# Mutating a minibinder against a Burkholderiales alpha-mannosidase

The target was an alpha-mannosidase from Burkholderiales.

Target sequence: MGLPGSLNRGIQAARGKYIVRVDSDDYVNANFVNILHFFLDQNPQHDAVACDYLLVDDDERVLQRANCSADPIACGIMFKREQLLAVGGYDETFLRHEEREFRVRFEMRFRIGRLELPLYRYRRHDHNMTNDVGAMSHHRERLTAKHGLDAATRAFDTTTPLPLMPQPMPAYGLQGLLRTA

Starting binder: SIEEWFKEEVGGKDGEIESAELRQISDDPENIKAEITGTVLEPDGELKEYRATLPLTRWVRLN

Computed backbone of the complex, before any changes:
Amino acid sequence: MGLPGSLNRGIQAARGKYIVRVDSDDYVNANFVNILHFFLDQNPQHDAVACDYLLVDDDERVLQRANCSADPIACGIMFKREQLLAVGGYDETFLRHEEREFRVRFEMRFRIGRLELPLYRYRRHDHNMTNDVGAMSHHRERLTAKHGLDAATRAFDTTTPLPLMPQPMPAYGLQGLLRTA
Amino acid sequence: SIEEWFKEEVGGKDGEIESAELRQISDDPENIKAEITGTVLEPDGELKEYRATLPLTRWVRLN
């Protein structure tokens, strides 16, 4: 059972109204779950929320602050459980690019909001960036075959290169009104 | 509960939260701060504004 199979087992086991994906050994802000939860409760028009993230090295040194909409990652996203189940979770045959294939299907029906606050620390690994180019190309071709060239192109579009130097972070506020249910 | 979290961090313990906004107020990546503001409908019918600074410097693993 590969990564998408493991993720689907977790989805089936979850019992709350929201499901959040956090990859193993990544750090999140202590307020991460509460803030994302509060965002979804107060903005019912969104079916999921992704937060901005800090790209970090192996020593947890911040390399860059990233815009989660311009440079999406698979994690740091909280979903309404019902909407996640409605798309059927991850396609277990996608041993690579499972998150991009899933996002194509999810965003066809549902809205992911952006929280412009960097609550997730995403660690860069050589394994994540360069491992098994053949498998990556194969599954990208499969994504194109499954969803078409336009959807596949959008799924793999990365508009922001990763800088090698730390950058100052801009000041942001949350969009919209936050209300309790 | 999420409502308890807001009331603990910001205020408005006796009221109903009408709106809230959170914005980043520090550029330092090792000392990120946010300001959370909210409008609370108090039991007496008055709308009252609450404001708090929320340090976002504590990081945890959830596994």

All structures and effects on binding described here were computed, and none was measured.

## 1. E3Q/I32K/L62M

The starting binder served as the first template. Its helix residue E3 had no steady target contact, while its loop residues I32 and L62 rested on target P118 and V28, respectively. The three mutations were predicted to impair binding, and the template was kept.

The design could not be placed reliably on the target. A charged lysine may have suited the nonpolar P118 ring poorly, but its effect was not isolated.

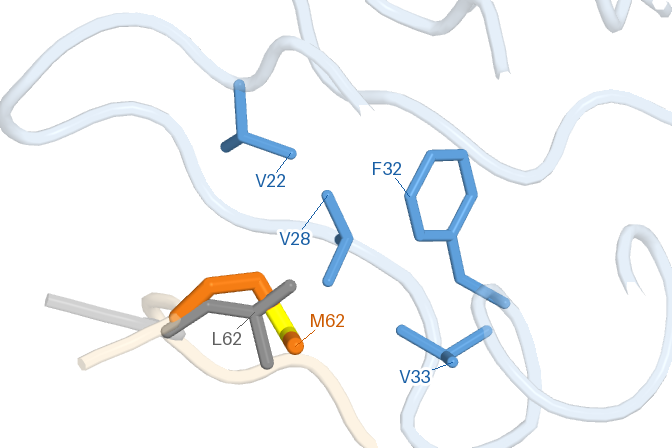
L62M overlaid on the template's pose near target V22, V28, F32 and V33, with the old side chain gray, the new one orange and target residues blue. These views use one predicted model apiece and draw its polar contacts as dashes; the description keeps to bonds found in a majority of the models.

## 2. R23W/E30W/L54Q

In the binder, R23 on strand 1 made no lasting contact, loop residue E30 grazed target V62, and L54 on strand 3 lay against target N31. This set was predicted to be severely damaging and was dropped.

No convincing binding arrangement emerged. Either the bulky tryptophans or the loss of a hydrophobic strand residue could have been responsible.

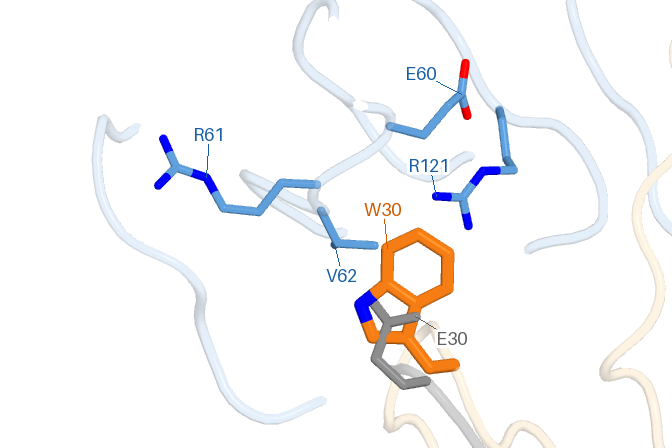
E30W overlaid on the template's pose near target E60, R61, V62 and R121.

## 3. R61E

Binder R61, in the C-terminal loop, formed a salt bridge with target D25 and lay along target Y27. Reversing its charge was predicted to improve binding, and this design became the template.

E61 kept the Y27 contact without the salt bridge, and the binder shifted. Binder I2 gained target I35 but left H37, binder L22 reached target F38, and binder W5 lost its hydrogen bond to target N31 and its contact with N34. The salt bridge appeared dispensable, and the benefit may have come from the new hydrophobic packing.

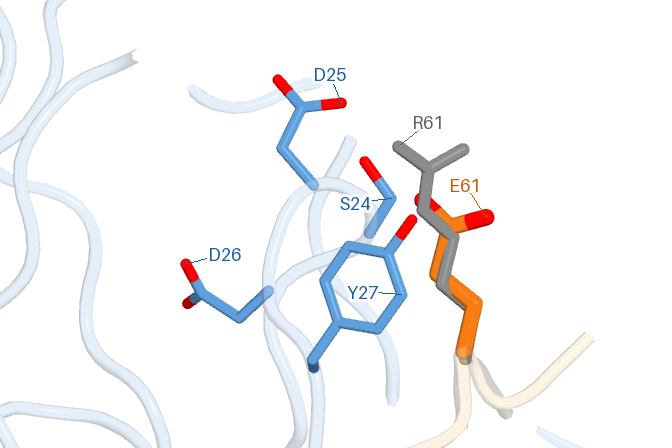
R61E beside target S24, D25, D26 and Y27.

## 4. L56I/E61A/L62A

All three positions lay in the binder's C-terminal loop. L56 made a backbone hydrogen bond to target N29 and nestled among N29, N31, I35, L117 and L119. E61 touched target Y27, and L62 touched target V22 and V28. The combination was predicted to impair binding greatly, so the template stayed.

The design had no dependable pose. The alanines probably removed useful packing surface, and isoleucine, which branches closer to the backbone than leucine, may have fitted the crowded site badly.

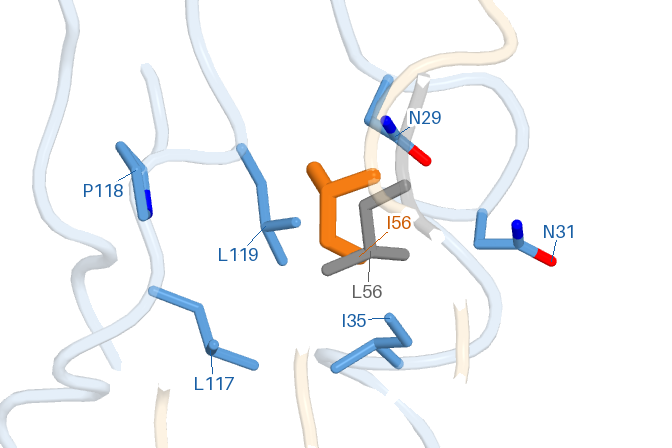
L56I overlaid on the template's pose among target N29, N31, I35, L117, P118 and L119.

## 5. P29L

Binder P29 sat in a loop against target V62. Leucine was predicted to be tolerated, with essentially no change in binding, and was not adopted.

L29 kept V62 and also reached target L54 and R65. The site evidently had room for a larger nonpolar residue, but additional contact did not by itself bring a predicted gain.

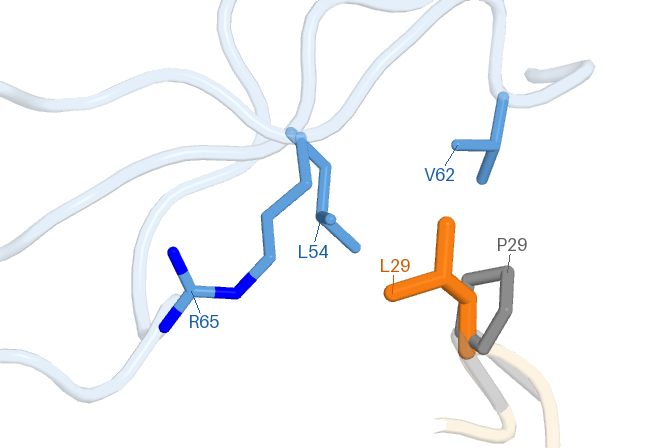
P29L beside target L54, V62 and R65.

## 6. E3D

In the current template, binder helix residue E3 leaned on target F38. Shortening it to aspartate was predicted to be damaging, and E3 was retained.

D3 had no steady target contact. The charge was unchanged, so the cost may have come from losing the methylene group that helped reach the aromatic ring, or from aspartate's weaker helix preference.

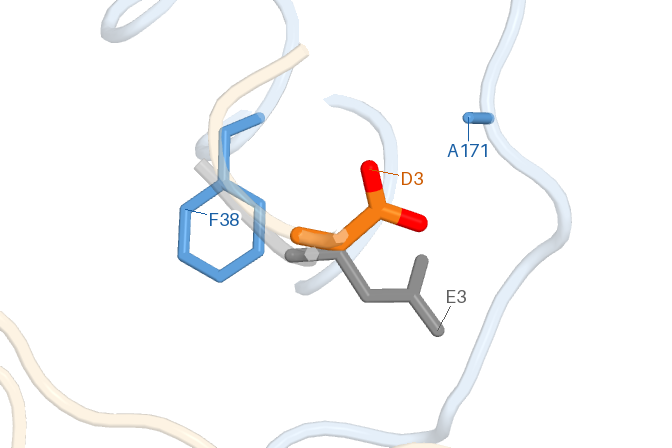
E3D with target F38 and A171.

## 7. I17K/E18D/L56I

On binder strand 1, I17 touched target F38 and E18 brushed Q42. Binder L56 occupied its site between target N29, N31, I35, L117 and L119. A large impairment of binding was predicted, and the design was set aside.

Its position on the target was uncertain. L56I had also appeared in design 4, which made it a suspect, but placing a charged lysine by F38 was another plausible cause.

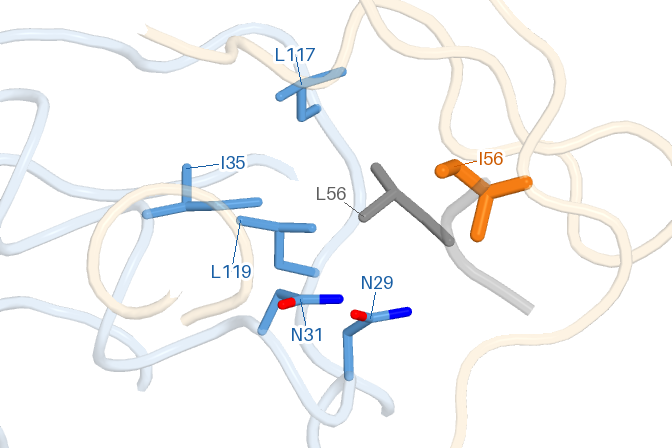
L56I overlaid on the template's pose among target N29, N31, I35, L117 and L119.

## 8. A34L/T39I/E61R

On binder strand 2, A34 touched target L117 and T39 had no regular partner. Binder E61 lay on target Y27. Together the mutations were predicted to be advantageous, and all three entered the template.

L34 spanned target I35 and L117, while I39 stayed off the interface. The restored R61 touched Y27 and sat near the like-charged target R123, without its former salt bridge. Binder I36 gained target F38, and binder L22 moved from target L117 to L115. Fuller hydrophobic packing by L34 was a reasonable explanation, though this design could not separate the contributions.

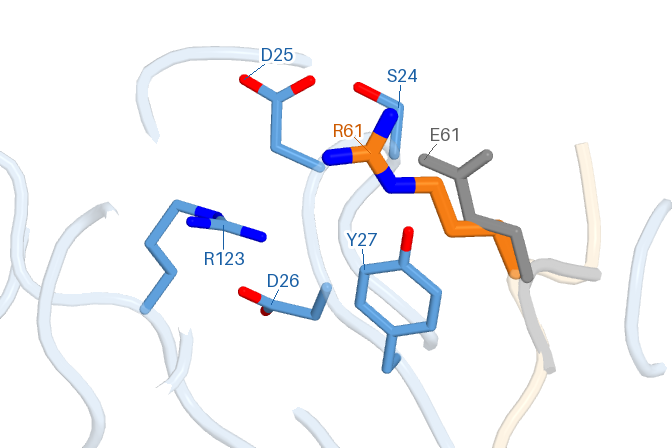
E61R beside target S24, D25, D26, Y27 and R123.

## 9. Q24H/L56F/R61K

Binder Q24, on strand 1, hydrogen-bonded to target R65 and touched L117. Binder L56 contacted target N29, N31, I35 and L117, and binder R61 lay on Y27. These mutations were predicted to be highly damaging and were not kept.

No trustworthy pose was found. Phenylalanine may have been too bulky for the leucine site. Every design that changed L56 fared badly, although each carried other mutations too.

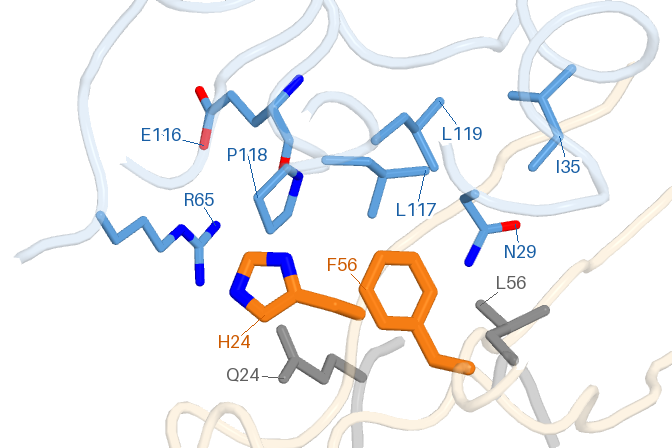
L56F and Q24H with target N29, I35, R65, E116, L117, P118 and L119.

## 10. N63Y

The binder's last residue, N63, touched and hydrogen-bonded to target Q175. Tyrosine was predicted to leave binding about the same, and the template did not change.

Y63 lay against target S24 instead. A chain end can often swap partners cheaply, which may explain the indifference.

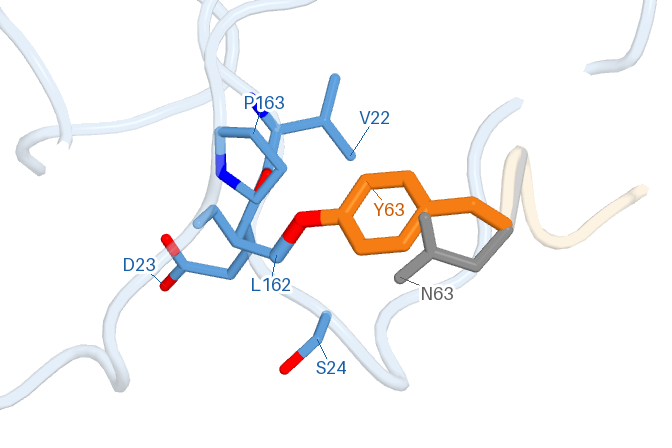
N63Y near target V22, D23, S24, L162 and P163, with the old binder overlaid on the new pose.

## 11. A20M

Binder A20, on strand 1, sat against F38 and Q42 of a target helix. Methionine was predicted to impair binding, so alanine stayed.

M20 touched F38 but not Q42. Binder I2 and I17 both lost F38, and binder L22 lost target L115. The longer side chain probably crowded out its neighbours, whereas alanine had let them gather around the ring.

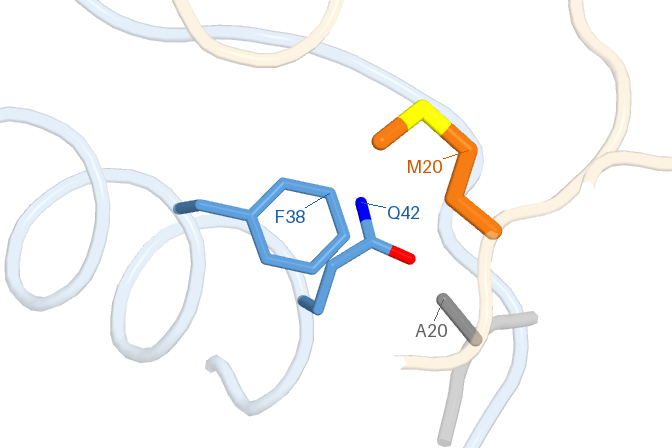
A20M against target F38 and Q42.

## 12. I17H/L22M/E30D

Binder I17 rested on target F38, binder L22 on F38 and L115, and binder E30 only skimmed V62. The prediction was a severe impairment of binding, and the template was retained.

Neither H17 nor D30 held a target contact. M22 touched target I35, F38 and F39 but not L115, and binder E3 lost F38. Disturbed packing around F38 was a likely contributor, though no single mutation could be blamed.

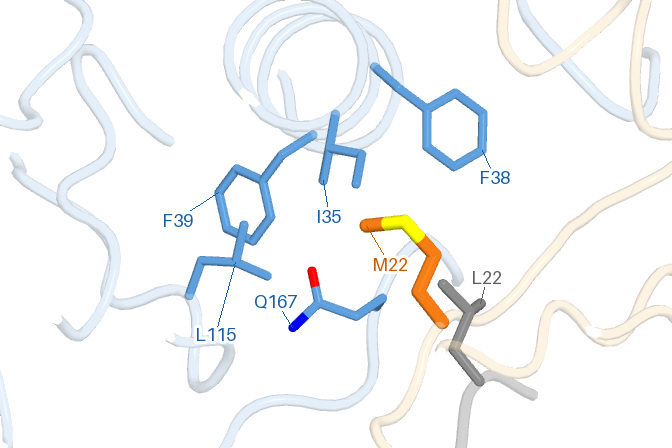
L22M among target I35, F38, F39, L115 and Q167.

## 13. Q24H/P29L/L34A

Binder Q24 hydrogen-bonded to target R65 and touched L117. Binder P29 now met target L54 and V62, and binder L34 bridged I35 and L117. The set was predicted to be damaging and was discarded.

H24 kept the hydrogen bond and touched target R65, L117 and P118, while L29 contacted V62 and R65. A34 no longer reached target I35, and the L22–L115 and I36–F38 binder–target contacts gained in design 8 disappeared. This supported a role for L34, without excluding a cost from the other mutations.

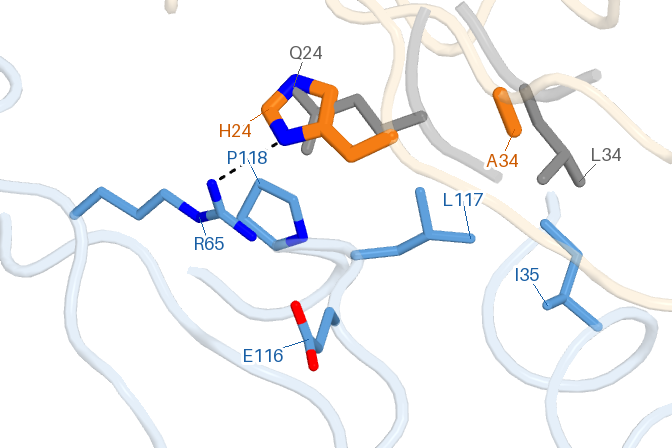
Q24H and L34A with target I35, R65, E116, L117 and P118.

## 14. E30G/R58Q/R61K

Binder E30 grazed target V62. Binder R58 made backbone hydrogen bonds to target N29 and A30 and also rested on A30, while binder R61 lay on Y27 near R123. These loop mutations were predicted to impair binding heavily, leaving the template in place.

G30 made no contact, and Q58 kept the backbone bonds but lost the packing on A30. K61 touched target Y27 and formed a salt bridge with D25, while binder I17 lost target F38. Lost packing or a looser glycine loop may have outweighed any benefit from the charge pair.

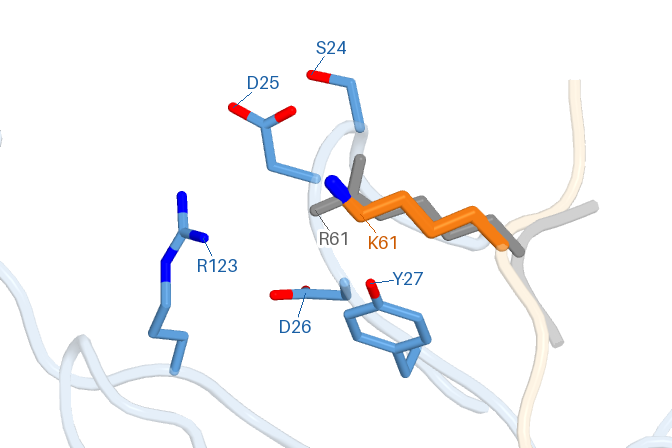
R61K beside target S24, D25, D26, Y27 and R123.

## 15. E18S/L34Y/L54V

Binder E18 and L54 only brushed target Q42 and N31, respectively, while binder L34 covered I35 and L117. The design was not adopted, as its mutations were predicted to be very damaging.

Y34 kept both contacts and hydrogen-bonded to target N31. V54 still brushed N31, and S18 grazed target L178 and T180. The binder shifted: its W5 regained target N31 and N34, its I2 traded target I35 for H37, and its E3 and I17 left F38. This partly reversed the shift of design 3, perhaps because tyrosine needed more room.

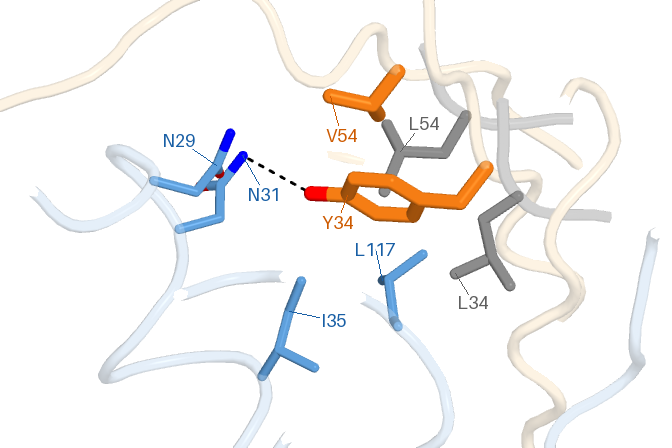
L34Y and L54V with target N29, N31, I35 and L117.

## 16. E3D/P29L/T53V

Binder E3 leaned on target F38, binder P29 touched target L54 and V62, and T53 on binder strand 3 had no steady partner. The trio was predicted to improve binding and was carried forward as the new template.

D3 only grazed F38, L29 added target R65, and V53 stayed off the interface. These contacts did not explain the gain, since on an earlier template P29L alone had been neutral and E3D unfavorable. Valine may have stabilized the strand, or the changed background may have mattered.

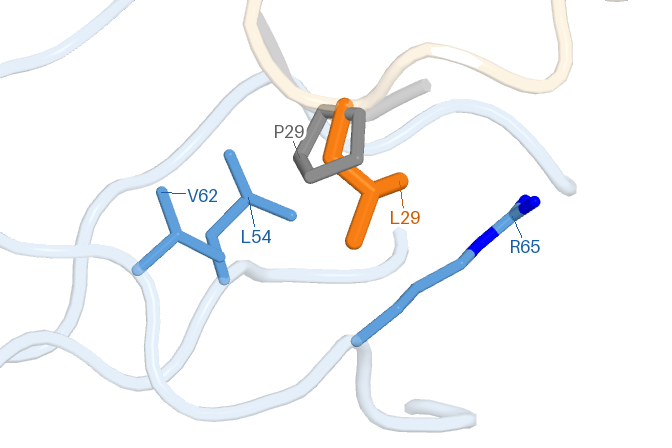
P29L beside target L54, V62 and R65.

## 17. E18V/E21Q/K48R

Binder E18 lightly touched target Q42, while binder strand residues E21 and K48 had no lasting contacts. The mutations were predicted to be tolerated without appreciable gain, and the template stood.

V18 still brushed Q42, and Q21 and R48 remained unengaged. These positions probably lay too far from the main interface to matter much.

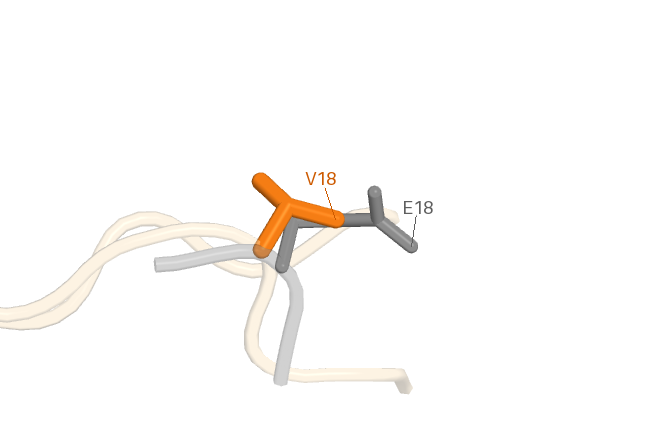
E18V, with no target residue close enough to be drawn.

## 18. D3P/L22K/I32L

Binder D3 grazed target F38, binder L22 sat against F38 and L115, and binder I32 rested on P118. Severe damage to binding was predicted, and the mutations were rejected.

The design could not be positioned with any certainty. Lysine would have brought a charge into a hydrophobic patch, and proline may have altered the start of the helix, but their effects were not separated.

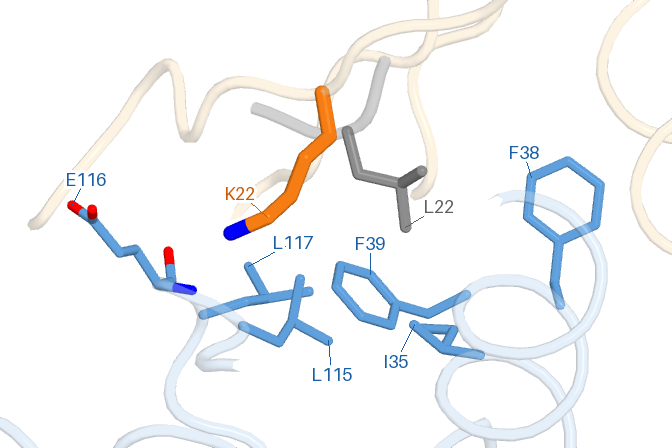
L22K overlaid on the template's pose among target I35, F38, F39, L115, E116 and L117.

## What the predictions favor

Design 16 was the best overall, with a confidently modelled interface and much better predicted binding than the start. It carried E3D/P29L/A34L/T39I/T53V, with position 61 back at arginine.

Final binder: SIDEWFKEEVGGKDGEIESAELRQISDDLENIKLEITGIVLEPDGELKEYRAVLPLTRWVRLN

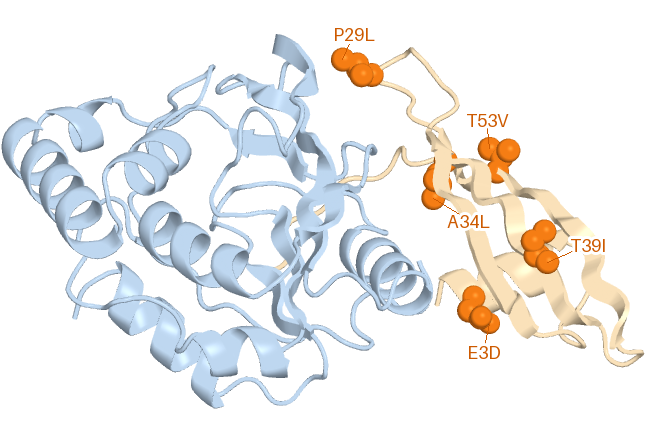
The final complex, with the target pale blue, the binder pale orange and side chains that differ from the start as orange spheres.

The predictions favor close hydrophobic packing on target I35, F38, L115 and L117. Binder I2, I17, L22 and I36 surrounded F38, with a small alanine at position 20 leaving them room, and binder L34 bridged I35 and L117. Nearby, binder Q24 hydrogen-bonded to target R65, I32 covered P118, and position 29 accepted proline or leucine against V62.

They also favor preserving the binder's C-terminal loop along target residues 27–31. Binder L56 filled the site by N29, I35 and L117, and the backbones of binder R58 and V60 paired with target A30 and V28. Binder W59, never mutated, lay among target Y27, L119, Y120 and R121, and binder L62 covered V28. Both arginine and glutamate at position 61 could rest on Y27, and a salt bridge to D25 was not needed.

The predictions argue against enlarging binder A20. Less certainly, because the mutations came in groups, they disfavor polar or charged residues at binder positions 17 and 22, smaller or aromatic replacements for L34, and reshaping L56. A new hydrogen bond or salt bridge was no guarantee of better predicted binding when packing around target F38 was lost.